Researcher: The target is ClpS, the ATP-dependent Clp protease adaptor protein from Synechocystis, and the binder is a nanobody, numbered sequentially along its chain.

Target: MATEVLNKPSNSTIRKHAPRYRVLLHNDDFNSMEHVVQTLIQTVAGMTQPQAVDIMMEAHVNGMSLVITCELEHAEFYCETLRSHGLSSTIEPDE

Starting design: QVKLQESGGGLVQPGESLTLSCAVSVRISDLAYMGWYRQAPGKQREMVASITDSGKLLYLDSVKGRFTVSRDNTKNTVKLQMNSLKPEDTAIYYCNAFQIEDYTSNEYWGQGTQVTVSS

Modelled complex:
């Protein structure tokens, strides 16, 4: 079987659309730690205070942190909700 | 309410080591995180190393592999082991803690300890 021809499912490779998406939190210097932690807990189902603190601190130190991996509709909801509370958030495919 | 007191600063030569200690007036498990910041003259304060209540360790990139933050539960202290010190590590080092209580949060700072690495 030729390795350079379209013998792979082009849908799964070309689209770069996995069924799951990573929701990312980016560092910002404008929001209090309490606001970031509280927003994460209120927004993401099952989020605990220790998890939210870890996510917030990772973003603070390394510029970015993974909030959750989920299907697209939920990822869009989480990202939009975090942004509506003034946080910097994006989503990307989870290959 | 939460009191933080640093010790262990001093003057050292490049390549030498120091251990900073921070005595904490509450149980360390009652804090969301503890850590170390530093401030060099004319510069903004920057995070150096931290440990969260869950045990997650975070380091400034420029100190990774040289500095280690840890907790000593028997002495109720947080320590910063600083190895392979460089002149750019010269700063006042502050112990820092963050506590979350009943929908409020408090950030606490020590008075600072001077670390000077001669050139």
């Amino acid at each position: 079987m030729a390795t350079e021809v379209l013998n792979k499912p082009s849908n799964s490779t070309i689209r770069k659309h996995a069924p799951r998406y990573r929701v990312l939190l980016h560092n910002d210097d404008f929001n209090s730690m309490e606001h970031v932690v509280q927003t994460l807990i209120q927004t993401v189902a099952g989020m605990t205070q220790p998890q939210a603190v870890d996510i917030m601190m990772e973003a603070h130190v390394n510029g970015m942190s993974l909030v959750i991996t989920c299907e697209l509709e939920h990822a869009e909801f989480y990202c939009e909700t975090l942004r509506s509370h003034g946080l910097s958030s994006t989503i990307e495919p989870d290959e | 309410q939460v009191k933080l007191q640093e010790s262990g600063g001093g003057l050292v030569q490049p390549g030498e080591s120091l251990t900073l200690s921070c005595a904490v007036s509450v149980r360390i498990s009652d804090l969301a995180y503890m850590g170390w910041y530093r401030q060099a003259p004319g510069k903004q304060r920057e995070m150096v190393a931290s440990i969260t209540d869950s045990g997650k360790l975070l380091y400034l990139d420029s100190v990774k592999g040289r500095f280690t933050v840890s907790r000593d539960n028997t002495k109720n202290t947080v320590k910063l082991q600083m190895n392979s010190l460089k002149p750019e590590d010269t700063a006042i080092y502050y112990c820092n803690a963050f506590q979350i209580e009943d929908y409020t949060s408090n950030e606490y700072w020590g008075q600072g300890t001077q670390v000077t690495v001669s050139s």

How does the starting design sit?

Modeller: It lies against a helical face of the target. The binder's Y33 rests on target M33 and M57, and A32 on target V53. In CDR2, T52 and S54 hydrogen-bond to target D54, while K56 forms a salt bridge with target E58. CDR3 reaches target M33, E34, V37 and Q49, and the framework meets target H60 and V61. Every structure and every gain, loss or tie here is a computed estimate rather than a measurement.

Researcher: If Y33L goes into the binder's CDR1, is the predicted complex more or less stable?

Modeller: Much less stable, with no reliable pose. Leucine is still hydrophobic, but probably cannot cover target M33 and M57 as the broad tyrosine ring does.

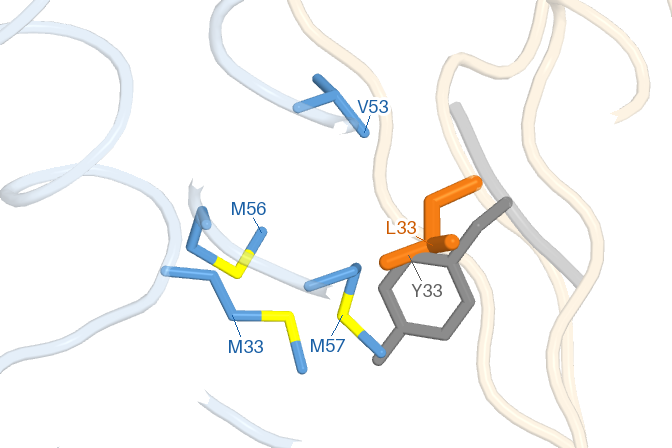
Y33L near target M33, V53, M56 and M57, with the old side chain gray, the new one orange and target residues blue. Dashes in these pictures mark polar contacts in a single prediction; some don't hold up in repeat predictions, and the text doesn't count them.

Researcher: How does Y103F, in CDR3, change the modelled interaction?

Modeller: It likely doesn't. Either ring only grazes target E34, so the hydroxyl seems to contribute little in this pose. The starting design remains the current lead.

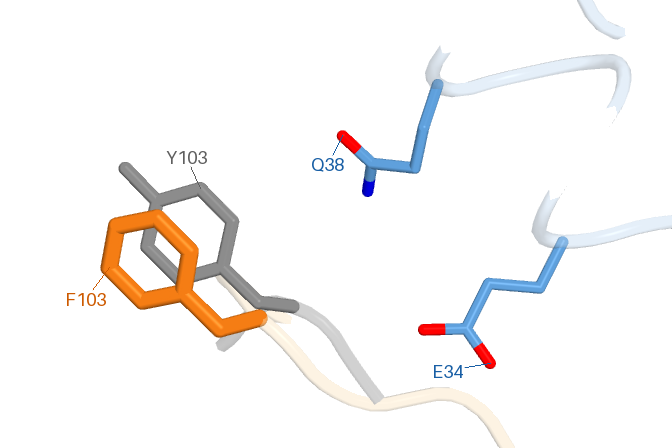
Y103F beside target E34 and Q38.

Researcher: Is the target predicted to be bound less tightly after S54I, in CDR2?

Modeller: Yes, far less tightly, and the binder's placement becomes uncertain. Isoleucine cannot make serine's hydrogen bond to target D54, and would put a greasy group beside that carboxylate.

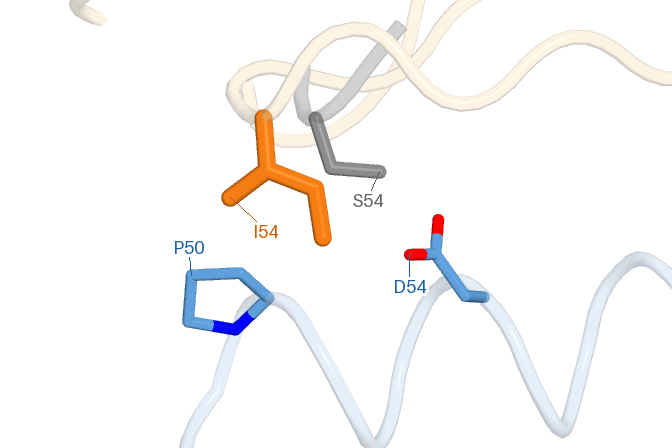
S54I with target P50 and D54.

Researcher: Does A32V, in CDR1, weaken predicted binding?

Modeller: Yes, it does. Alanine sits against target V53, whereas the valine variant has no dependable pose. There may be too little room for a branched side chain.

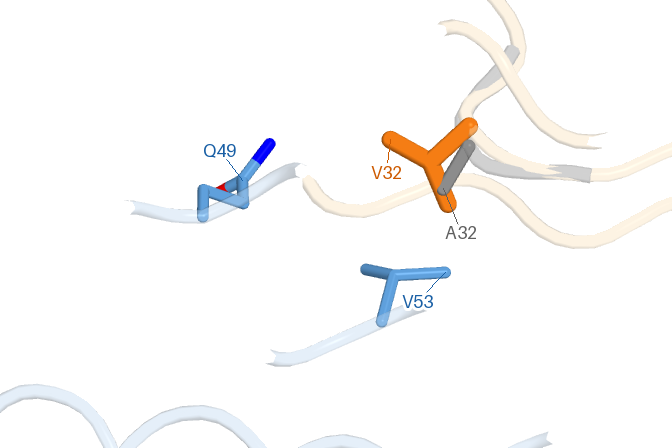
A32V near target Q49 and V53.

Researcher: Do F98Y and E107G, both in CDR3, make this a weaker binder in the predictions?

Modeller: Yes, much weaker, with no clear docking. F98 lies against target M33, which E107 only brushes. The added hydroxyl could disturb that packing, or glycine could loosen the loop, but the swaps cannot be judged separately.

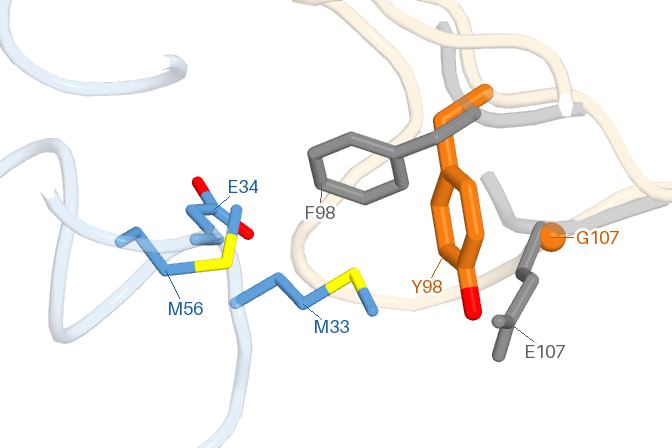
F98Y and E107G laid onto the earlier design's pose, with target M33, E34 and M56.

Researcher: Would D53E, in CDR2, count as affinity-maturing in the model?

Modeller: Yes, it raises predicted affinity. The aspartate has no lasting contact, while glutamate hydrogen-bonds to target Q49 and rests on target P50. The extra methylene apparently gives the same charge enough reach. This variant becomes the current lead.

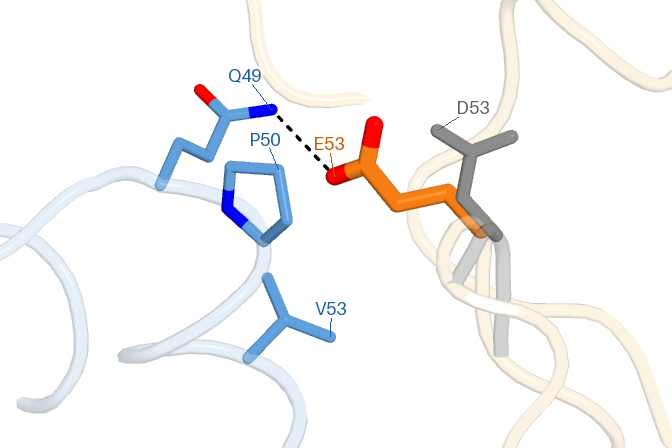
D53E with target Q49, P50 and V53.

Researcher: With F98R added, is the modelled complex more or less stable?

Modeller: More stable, so F98R is carried forward. In the current lead, phenylalanine lies against target M33 and E34. Arginine keeps the M33 contact and brings positive charge near acidic E34, which plausibly helps. The binder's I100 gains packing on target E34 and a backbone hydrogen bond to target Q49. However, binder E53 loses its contacts and Y37 its hydrogen bond to target H60, so the contacts only partly explain the gain.

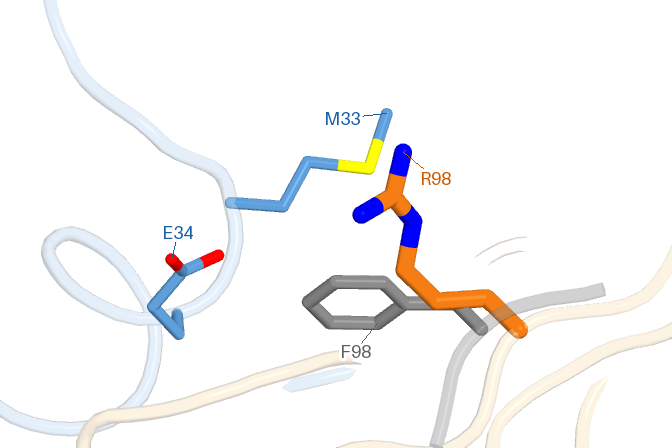
F98R beside target M33 and E34.

Researcher: What does Y33H do to the predicted interaction?

Modeller: It weakens it greatly, leaving no trustworthy pose. Histidine is aromatic, but smaller and more polar than tyrosine, and probably a poor partner for target M33 and M57.

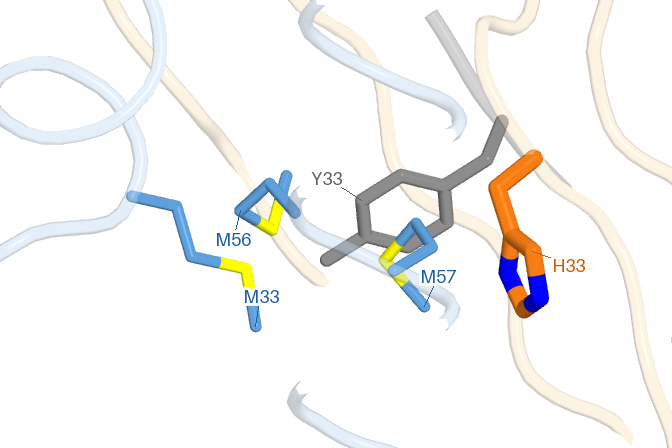
Y33H with target M33, M56 and M57.

Researcher: After Y103D, is the target expected to be held less tightly?

Modeller: Yes, far less tightly. In the current lead, Y103 now lies along target Q38 and hydrogen-bonds to target Q42. Aspartate loses both and barely reaches target E34, whose like charge may repel it.

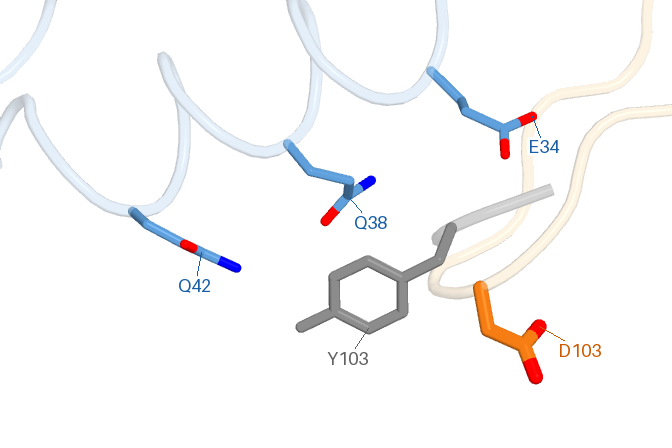
Y103D near target E34, Q38 and Q42.

Researcher: Do L58I and Y59V together, in CDR2, weaken computed binding?

Modeller: No, they strengthen it, and both join the current lead. Isoleucine keeps leucine's packing on target M57, E58 and V61. Y59 only skims target V61 and N62, whereas V59 makes a backbone hydrogen bond to N62. Binder Y37 and E53 regain their hydrogen bonds and M47 reaches target M57, though K56 loses its hold on target E58, salt bridge included. The strand may seat better, but neither swap can be credited alone.

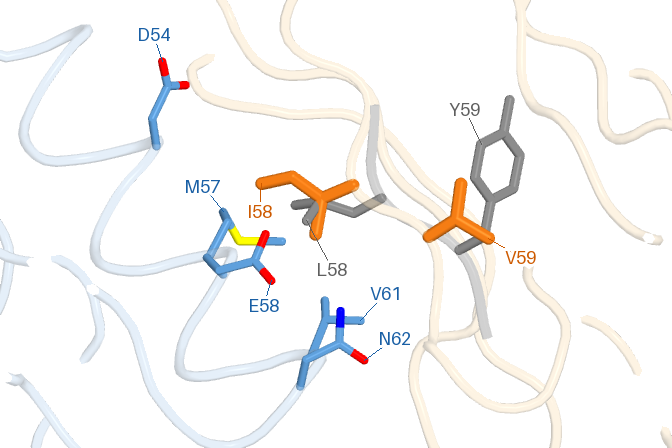
L58I and Y59V with target D54, M57, E58, V61 and N62.

Researcher: Do I58R and the CDR3 swap D102R give a weaker predicted binder?

Modeller: Yes, much weaker, and its position is unresolved. I58R puts a charge against hydrophobic target M57 and V61, which may cost more than nearby target E58 repays. D102R alters a residue whose backbone hydrogen-bonds to target Q38. Either could be responsible.

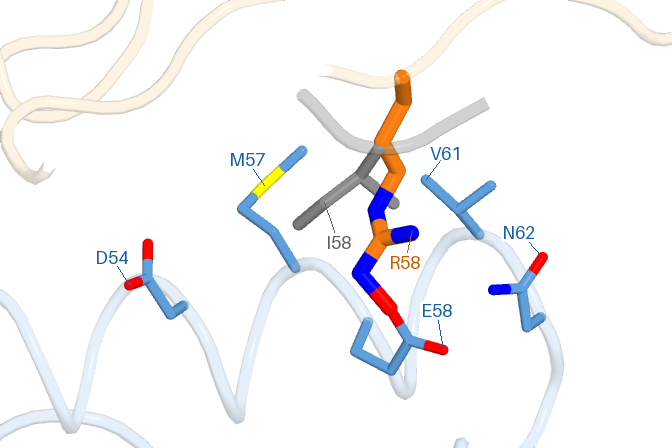
I58R with target D54, M57, E58, V61 and N62.

Researcher: Is Y33V predicted to mature affinity?

Modeller: No, it erodes predicted affinity sharply. Valine still touches target M57 but loses target M33, presumably being too short to span both. Binder T52 gains packing on target D54, but A32 leaves target V53, E53 loses its bond to target Q49, and R98 loses the salt bridge it makes with target E34 in the current lead.

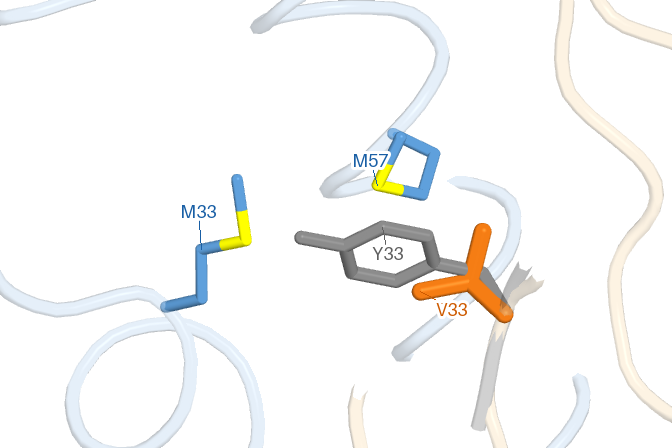
Y33V beside target M33 and M57.

Researcher: If T52R and K56Y go into CDR2, is the computed complex more or less stable?

Modeller: Far less stable, without a settled pose. T52 tucks against target V53 and M57 while hydrogen-bonding to target D54, which K56 also touches. Arginine may crowd that spot, and tyrosine removes a positive charge near the acid. Their shares of the loss are unknown.

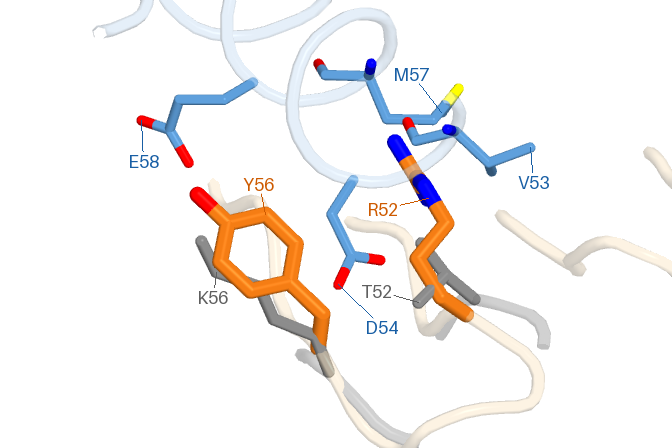
T52R and K56Y laid onto the earlier design's pose, with target V53, D54, M57 and E58.

Researcher: How do S54F and the CDR3 swap T104H change the modelled interaction?

Modeller: They weaken it severely. Phenylalanine gives up the hydrogen bond to target D54 and lies on target P50, while binder E53 loses P50 and Q49. Position 104 hardly touches target E34 either way. Given S54I, position 54 is the likelier cause, though this variant doesn't isolate it.

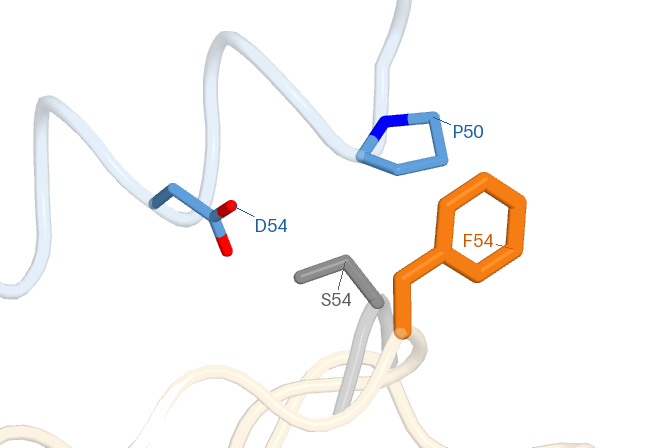
S54F with target P50 and D54.

Researcher: Will the target be bound less tightly after Y33F and D102G, according to the model?

Modeller: No, about equally tightly, and the current lead stays. Phenylalanine covers target M33 and M57 as tyrosine does, suggesting that the ring matters more than the hydroxyl. Glycine keeps the hydrogen bond to target Q38, which uses the backbone.

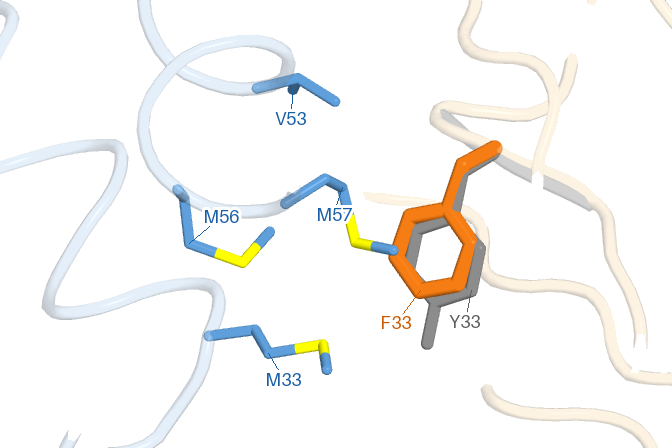
Y33F with target M33, V53, M56 and M57.

Researcher: Do S50D, in CDR2, and T104V weaken predicted binding?

Modeller: Yes, heavily, and no convincing pose emerges. S50 only brushes target M57, and T104 target E34, so lost contacts explain little. Burying an acid near the methionine could be costly, but that swap isn't seen alone.

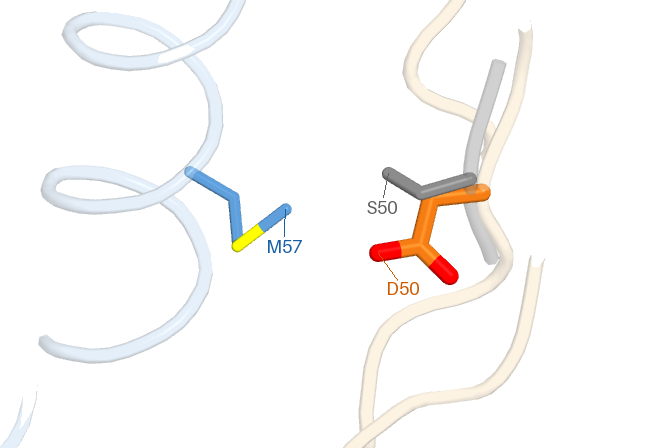
S50D beside target M57.

Researcher: Does T52I make this a weaker binder in the model?

Modeller: Yes, far weaker, with no reliable placement. Isoleucine might seem suited to target V53 and M57, but it is bulkier than threonine and cannot hydrogen-bond to target D54. Both size and the hydroxyl may matter.

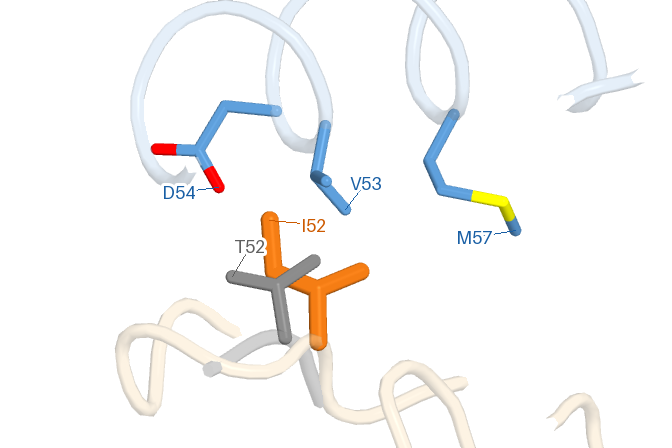
T52I with target V53, D54 and M57.

Researcher: Would T104N be considered affinity-maturing in the predictions?

Modeller: No, predicted affinity stays flat, so it isn't kept. Asparagine, like threonine, is small and polar and only grazes target E34.

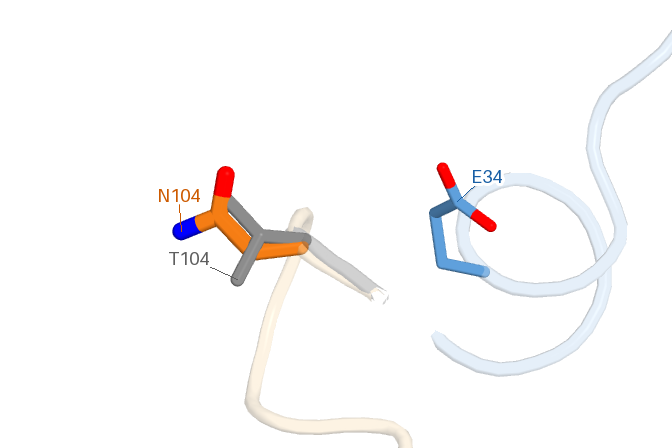
T104N beside target E34.

Researcher: With I58R and Y103H, is the predicted complex more or less stable?

Modeller: Much less stable, and the docking is uncertain. Arginine again replaces the isoleucine on target M57, E58 and V61, while the shorter histidine may not reproduce tyrosine's contacts with target Q38 and Q42. Both variants containing I58R fare badly, which casts suspicion on it, but each carries another swap.

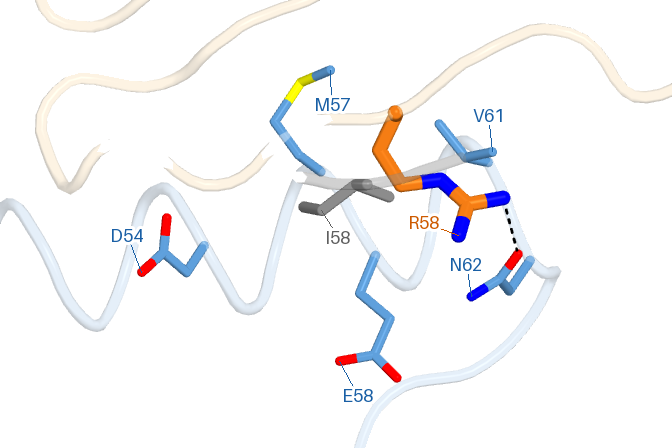
I58R near target D54, M57, E58, V61 and N62.

Researcher: Which design comes out best overall?

Modeller: The one carrying D53E, F98R, L58I and Y59V. It is predicted to bind far better than the starting design, with a confidently modelled interface.

Final design: QVKLQESGGGLVQPGESLTLSCAVSVRISDLAYMGWYRQAPGKQREMVASITESGKLIVLDSVKGRFTVSRDNTKNTVKLQMNSLKPEDTAIYYCNARQIEDYTSNEYWGQGTQVTVSS

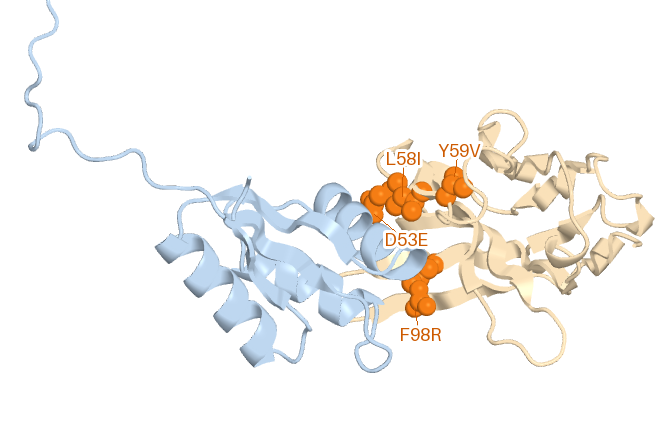
The whole final complex, with the target pale blue, the binder pale orange and side chains that differ from the start as orange spheres.

Researcher: What does this target want from a binder?

Modeller: The predictions favor a six-membered aromatic ring at binder position 33, spanning target M33 and M57. Around it, they favor alanine at 32 against target V53, and small hydroxyl side chains at 52 and 54 for target D54. Hydrophobic packing at 58 covers target M57 and V61, and isoleucine there is favored together with valine at 59, whose backbone meets target N62.

Toward the edges, they favor glutamate at 53 reaching target Q49, arginine at 98 beside target M33 and E34, and tyrosine at 103 along target Q38 and Q42. Glycine at 102, seen alongside Y33F, and asparagine at 104 appear tolerated.

They argue against aliphatic residues or histidine at 33, a branched side chain at 32, bulky hydrophobic residues at 52 or 54, and an acid at 103. Charges at 50 and 58 also look unfavorable, though that evidence comes only from paired swaps.